# Editing a nanobody against a YolD-like protein

The target was a YolD-like family protein from Paenibacillaceae: MEELGNQLFEAREEGAEIFLTVWGMDEQVRGRISNMDPRTRLVHVECDGDTLKVPYLDIMNVESPRD

The starting binder was this nanobody, numbered sequentially along its chain: QVQLQESGGGLVQAGGSLRLSCAASGGTISRYQMAWFRQAPGKAREFAAGISRNGDITDYEDSVKGRFTISRDNAKNTMYLQMNSLKPEDTAVYYCAAVFIALSSIALRDDEYDYWGKGTQVTVSS

Predicted complex (target, then binder):
Amino acid sequence: MEELGNQLFEAREEGAEIFLTVWGMDEQVRGRISNMDPRTRLVHVECDGDTLKVPYLDIMNVESPRD
Amino acid sequence: QVQLQESGGGLVQAGGSLRLSCAASGGTISRYQMAWFRQAPGKAREFAAGISRNGDITDYEDSVKGRFTISRDNAKNTMYLQMNSLKPEDTAVYYCAAVFIALSSIALRDDEYDYWGKGTQVTVSS
Repeated sequence: MEELGNQLFEAREEGAEIFLTVWGMDEQVRGRISNMDPRTRLVHVECDGDTLKVPYLDIMNVESPRD
Repeated sequence: QVQLQESGGGLVQAGGSLRLSCAASGGTISRYQMAWFRQAPGKAREFAAGISRNGDITDYEDSVKGRFTISRDNAKNTMYLQMNSLKPEDTAVYYCAAVFIALSSIALRDDEYDYWGKGTQVTVSS
């Protein structure tokens, strides 16, 4: 079972707000996953009233806000 | 949502220069990776130049390297393309584009950019 991929998929399905740890970024990304695009390998995260595109392979960790 | 508008296009003789501007409204450009694309008649839209959010990293299509310079002024909410030593082959509609993306600077395909201007025509005569 791919634990990180499953966590992302479940967060998207639930519409859950999550925190992402992303390679090369100083701060976590907070938002909701709106799409996981297999063609581009980009995860679309709704945050700050905008859509952030995050390469799937750069996502190092995903957390619930209650962590 | 950010809205982009190009300006500075026109007719110029080969060897001449133009400076294109891409002004943004409805948001600040400081969060976006930005690029210029160009589309010659009957051809696909192609990457010309790209710039990272803070301007530290730039990339150019091989045919424009050394002639074109992309830059940005986040305080004025504007991106620029300085085009020198223009050739007839540079004739195209030039589009500015922006995307909110967490990549280190690489050239992206046009379908990976979310915000687009309407384009400005550049025509280089012999």

All structures were computed, and every verdict on binding came from scoring their interfaces, not from measurement.

## CDR3 along the target's strand

In round 1, I101T+S104R+L108R improved predicted binding relative to the parent, meaning the best design so far. In the binder's CDR3, Ile101 had rested against target Lys53, whereas Thr101, with its added hydroxyl, hydrogen-bonded to that residue's backbone. Arg104 grazed target Trp23 and Gly24, and Arg108 found no lasting partner. Binder Arg31 lost a salt bridge to target Asp50, and binder Glu112 a hydrogen bond to Lys53. No edit could be credited alone, and all three were carried forward.

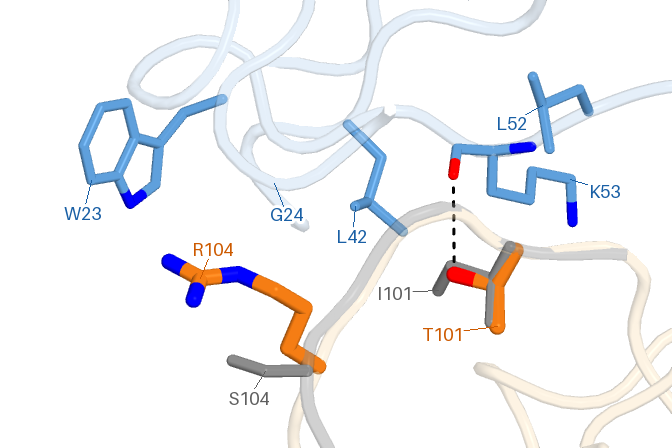
I101T and S104R near target Trp23, Gly24 and Lys53, with old side chains gray, new ones orange and target residues blue. Only one of the repeated predictions is pictured each time, with dashes for its possible hydrogen bonds; a bond that most other predictions lack is treated as absent in the text.

According to the model, round 2's F100L+D114Y+Y115W likely diminished binding greatly. In the parent, Phe100 lay against target Cys47, Asp50, Thr51 and Leu52, Asp114 formed a salt bridge with target Lys53, and Tyr115 hydrogen-bonded to Asp50. With a ring, a charge and a hydroxyl changed at once, the binder could not be placed reliably.

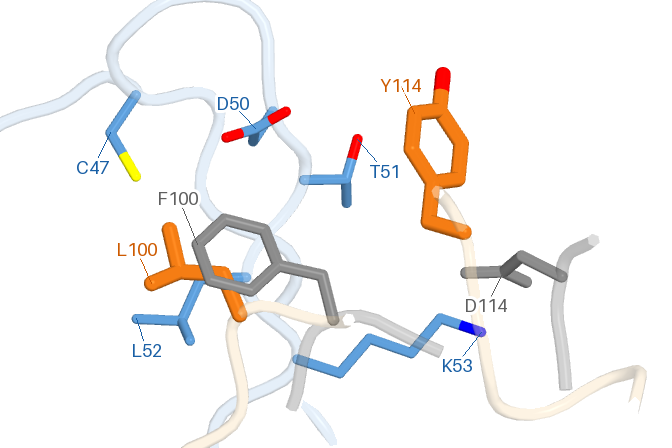
F100L and D114Y with target Asp50, Leu52 and Lys53.

## CDR1 and the target's aspartates

Applied in round 3, R31Q+Y32F was predicted to be highly detrimental. The parent's Arg31 now paired with target Asp48, and its Tyr32 hydrogen-bonded to target Asp50. The edits removed the charge and the hydroxyl suited to these carboxylates, and no dependable complex emerged.

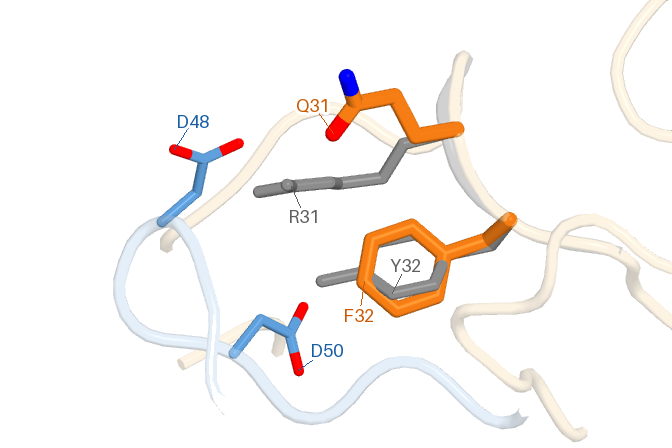
R31Q and Y32F, laid onto the parent's pose, beside target Asp48 and Asp50.

Once round 4 introduced R31K+D111N+Y115F, the nanobody became a weaker binder in the prediction. Its Lys31 kept a salt bridge, though with target Asp50 instead of Asp48. Binder position 111 had no steady partner before or after. Lacking a hydroxyl, Phe115 lost the tyrosine's hydrogen bond to Asp50, a plausible but unproven cause.

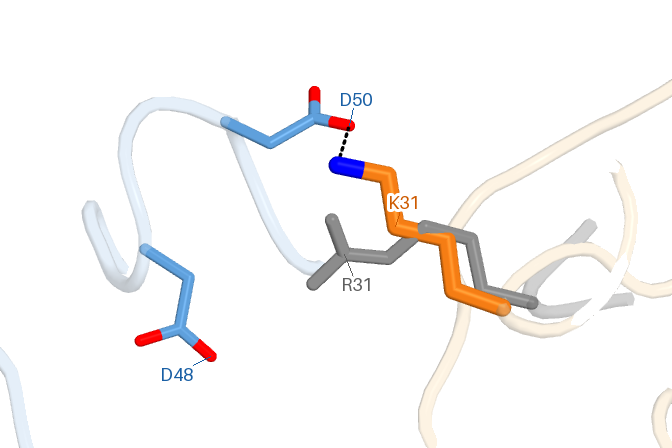
R31K beside target Asp48 and Asp50.

Predicted binding after Y32E, in round 5, was far weaker, and the pose became uncertain. The binder had swapped a hydrogen-bond donor to target Asp50 for a negative charge, which that aspartate would probably repel.

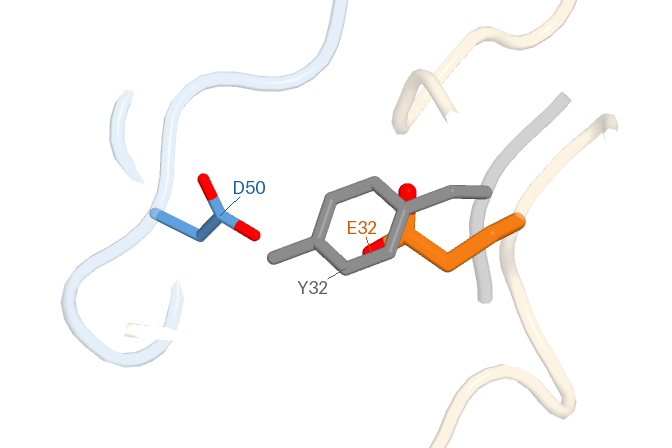
Y32E beside target Asp50.

## Around target Leu52, Lys53 and Val54

Under round 6's V99F+A102G, the modelled interface became weaker. Binder Phe99 leaned on target Lys53 more than valine had, and binder Arg104 gained a salt bridge with target Asp58. Gly102 kept its backbone hydrogen bond to Lys53 but lost alanine's contact with target Val54. The missing methyl or glycine's flexibility may have been costly, although Phe99 could have been too.

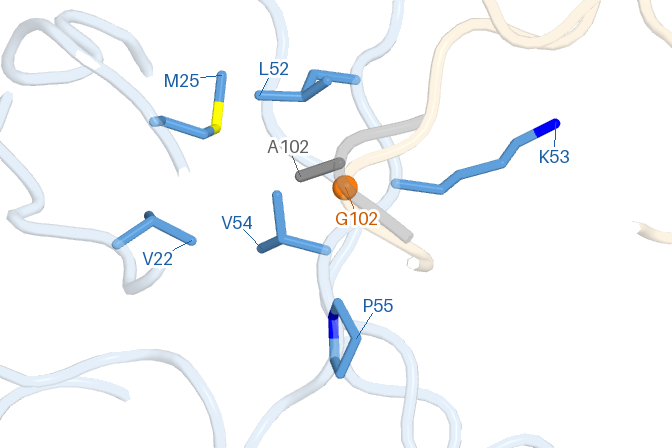
A102G near target Leu52, Lys53 and Val54.

In round 7, F100T was judged to weaken predicted binding sharply, leaving no trustworthy pose. The parent's Phe100 covered target Cys47 and Asp50 through Leu52 while its backbone bonded to target Lys53. Threonine was probably too short to cover that surface.

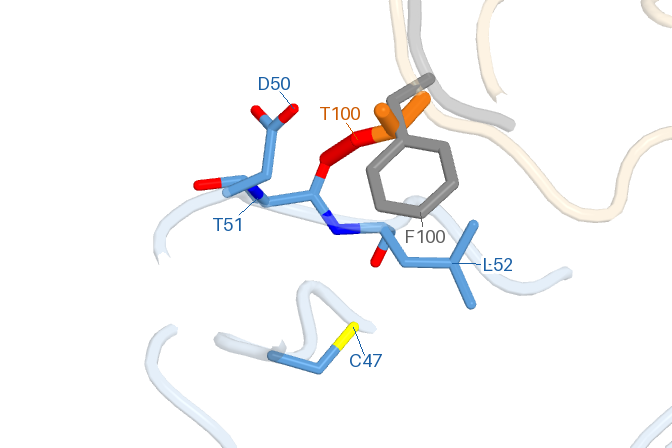
F100T with target Cys47, Asp50, Thr51 and Leu52.

The model suggested that round 8's R31L+R104T likely cut binding severely. The binder gave up Arg31's salt bridge to target Asp48 and Arg104's light touch on target Trp23 and Gly24, and its placement became unclear. Either loss of positive charge could have mattered against this acidic target.

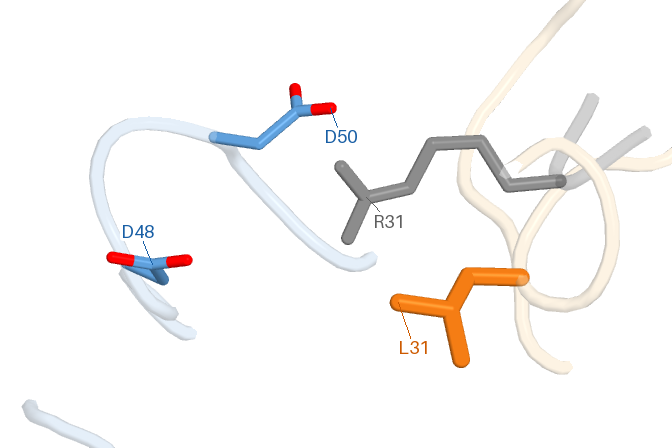
R31L beside target Asp48 and Asp50.

A102L, applied in round 9, was predicted to be strongly beneficial. The binder's alanine side chain had reached only target Val54. Leucine also met target Met25 and Leu52 and preserved the backbone bond to Lys53, apparently filling a hydrophobic space. Elsewhere, binder Thr101 settled against Lys53 and Glu112 against target Thr40, while Phe100 lost target Cys47 and Leu103 eased off target Pro55. This design became the parent.

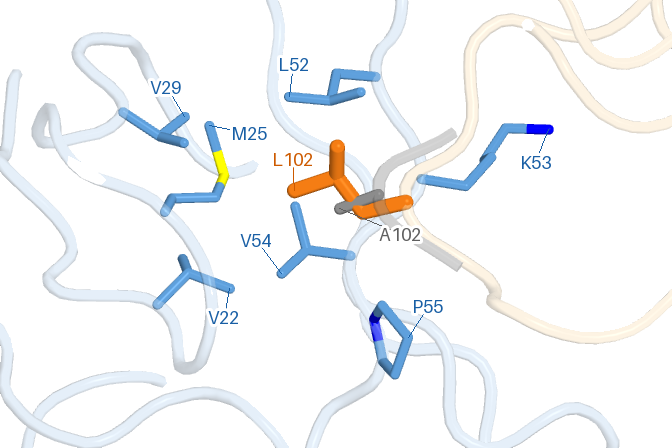
A102L among target Met25, Leu52, Lys53 and Val54.

With V99I+D114R introduced in round 10, the nanobody was expected to bind far more weakly, and it had no convincing pose. Its Val99 had lain against target Lys53, and its Asp114 had paired with that lysine's charge. Arginine probably turned attraction into repulsion, though the bulkier Ile99 was not tested separately.

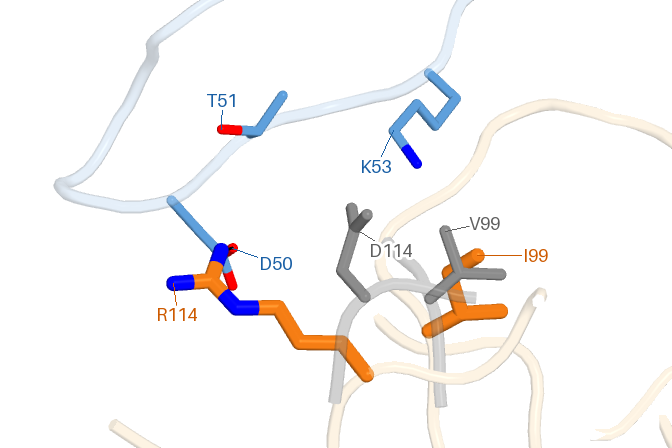
V99I and D114R near target Asp50, Thr51 and Lys53.

Computed binding after round 11's V99L+L102F+E112D was much weaker. The edits enlarged the binder's side chains against target Lys53 and the Met25, Leu52 and Val54 patch, and shortened the one against Thr40. Without a reliable model of the complex, the cause stayed unresolved.

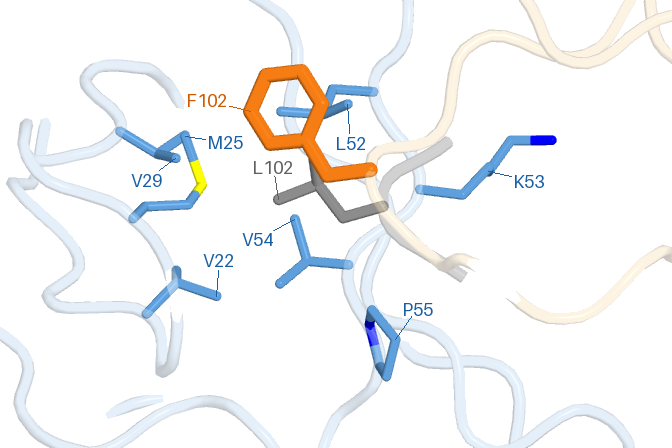
L102F, laid onto the parent's pose, among target Met25, Leu52 and Val54.

## Target Arg39, Leu42 and the interface rim

Under A107L, in round 12, the predicted interface became weaker. Binder Ala107 had made no steady contact, whereas leucine reached target Leu42. Binder Leu103 also regained target Pro55, and binder Glu112 its hydrogen bond to Lys53. These added contacts did not explain the decline.

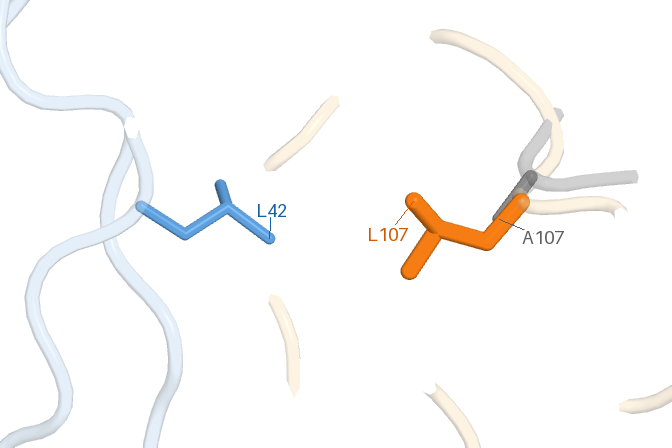
A107L beside target Leu42.

Round 13's R31K+D111P weakened predicted binding relative to the parent. Binder Lys31 formed a salt bridge with target Asp50, which arginine had only brushed. Binder Pro111 lay against target Arg39 but could not replace aspartate's salt bridge to it, perhaps the more important change. Elsewhere, the binder gained contact with target Val22 and Pro55, while its Thr101 stopped pressing on Lys53.

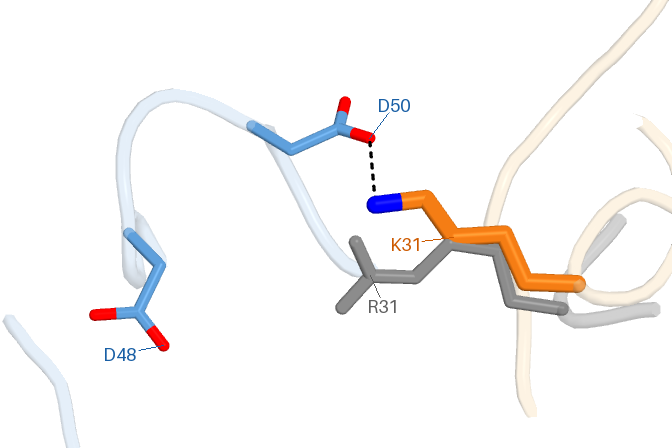
R31K near target Asp48 and Asp50.

By the model's account, L103Y in round 14 likely reduced binding a great deal. Binder Leu103 had lightly touched target Leu42, Lys53 and Pro55, and tyrosine sat against Pro55. The larger ring may have fitted poorly, but the contacts did not account for so large a drop.

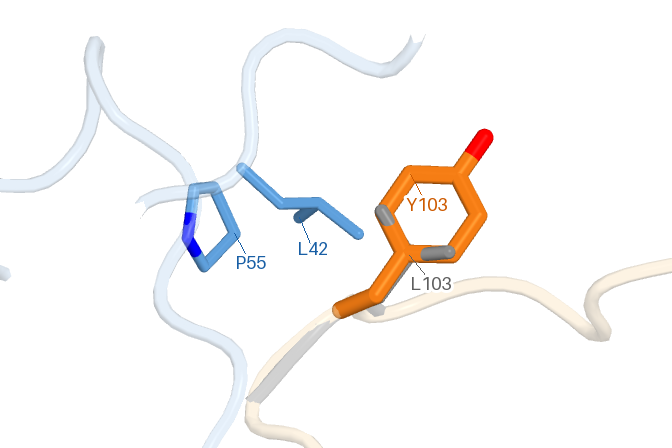
L103Y near target Leu42 and Pro55.

Applied together in round 15, A107L+E112D was predicted to benefit binding. Binder Leu107 again met target Leu42. Where Glu112 had rested on target Thr40, the shorter Asp112 formed a salt bridge with target Arg39 and a backbone hydrogen bond to Lys53. Binder Leu103 settled on target Pro55, and Arg104 left target Trp23. Since A107L alone had fared worse than the same parent, E112D made the difference in this pairing, possibly by positioning its charge better. Both edits were carried forward.

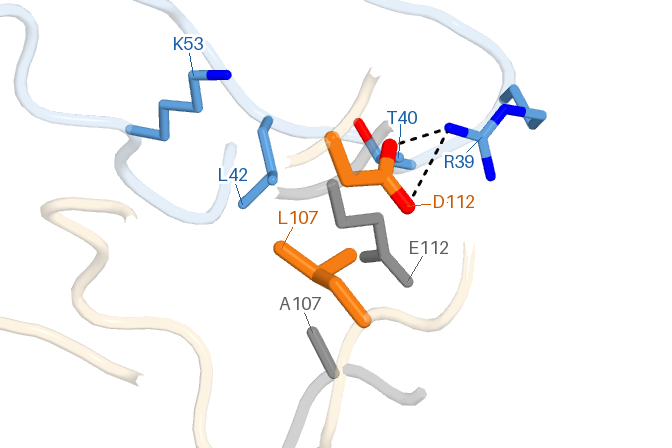
A107L and E112D with target Arg39, Thr40, Leu42 and Lys53.

## Binder positions 100 and 102

Once round 16 brought in D56G+F100R, the nanobody was modelled as neither an appreciably tighter nor a weaker binder. Its position 56, in CDR2, had no steady target contact either way. Arg100 kept phenylalanine's contact with target Leu52 and its backbone bond to Lys53, but traded packing against target Asp50 and Thr51 for a salt bridge with Asp50. The new charge pair may have offset the lost ring. The parent was retained.

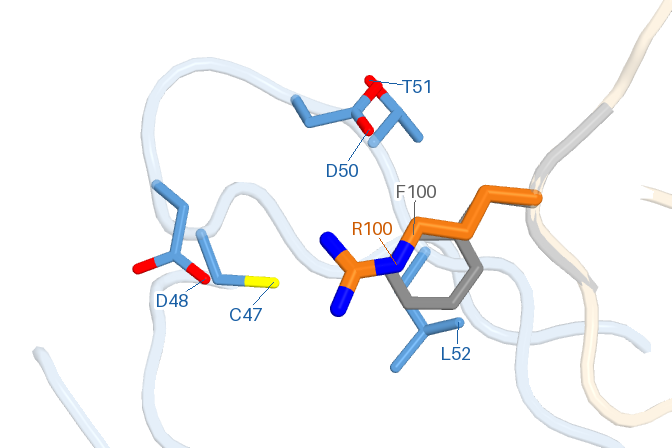
F100R with target Asp50, Thr51 and Leu52.

Predicted binding after L102F, in round 17, was weaker. Binder Leu102 touched target Leu52 and Val54 in this parent. Phenylalanine added target Val22, Met25 and Val29 and kept the backbone bond to Lys53. More contact did not mean a better fit, perhaps because the rigid ring crowded the site.

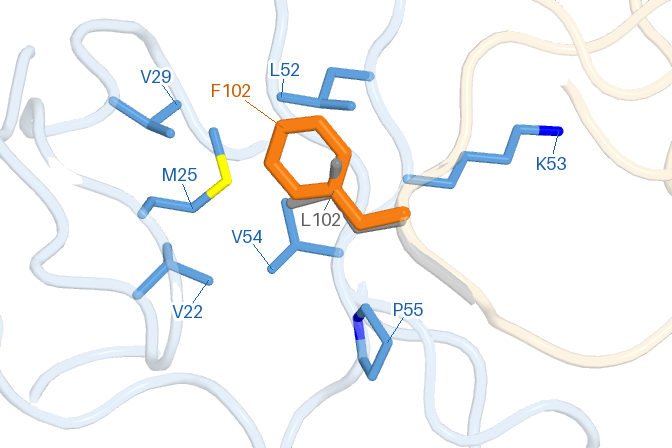
L102F among target Val22, Met25, Val29, Leu52 and Val54.

## The interface as a whole

The best design came from round 15 and carried I101T+A102L+S104R+A107L+L108R+E112D. It had a confidently modelled interface and far better predicted binding than the start.

Its sequence was: QVQLQESGGGLVQAGGSLRLSCAASGGTISRYQMAWFRQAPGKAREFAAGISRNGDITDYEDSVKGRFTISRDNAKNTMYLQMNSLKPEDTAVYYCAAVFTLLRSILRRDDDYDYWGKGTQVTVSS

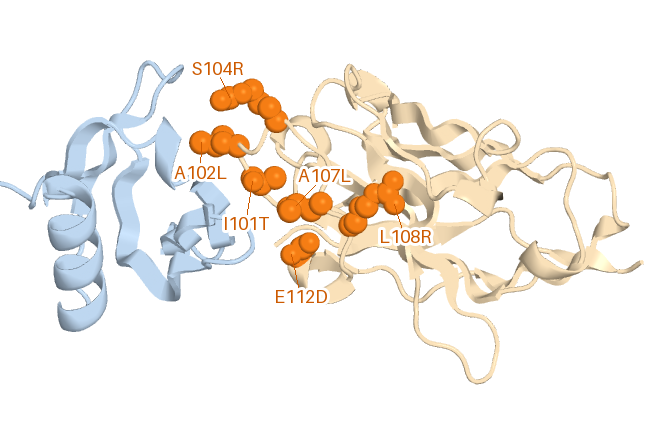
The final complex, with the target pale blue, the binder pale orange and side chains that differ from the start shown as orange spheres.

The predictions favored a CDR3 running along the target's strand, with binder residues 100 to 102 hydrogen-bonded to the backbone of target Lys53. The clearest gain came from leucine at binder position 102, against target Leu52 and Val54, where it outperformed both alanine and phenylalanine. Position 100 seemed to need a large side chain: phenylalanine served, arginine appeared tolerable and threonine did poorly. Position 103 preferred leucine to tyrosine, and Leu107 was favored only alongside Asp112.

Around this core, the favored design matched the target's charges. Binder Asp111 and Asp112 faced target Arg39, Asp114 faced Lys53, and Arg104 faced Asp58. Binder Arg31, Tyr32 and Tyr115 surrounded target Asp50 with a positive charge and hydrogen-bond donors. Most of these residues were changed only in combination, so their individual worth remained uncertain. The predictions argued against stripping away these polar partners, placing like charges beside target Asp50 or Lys53, and adding bulk merely to gain contacts.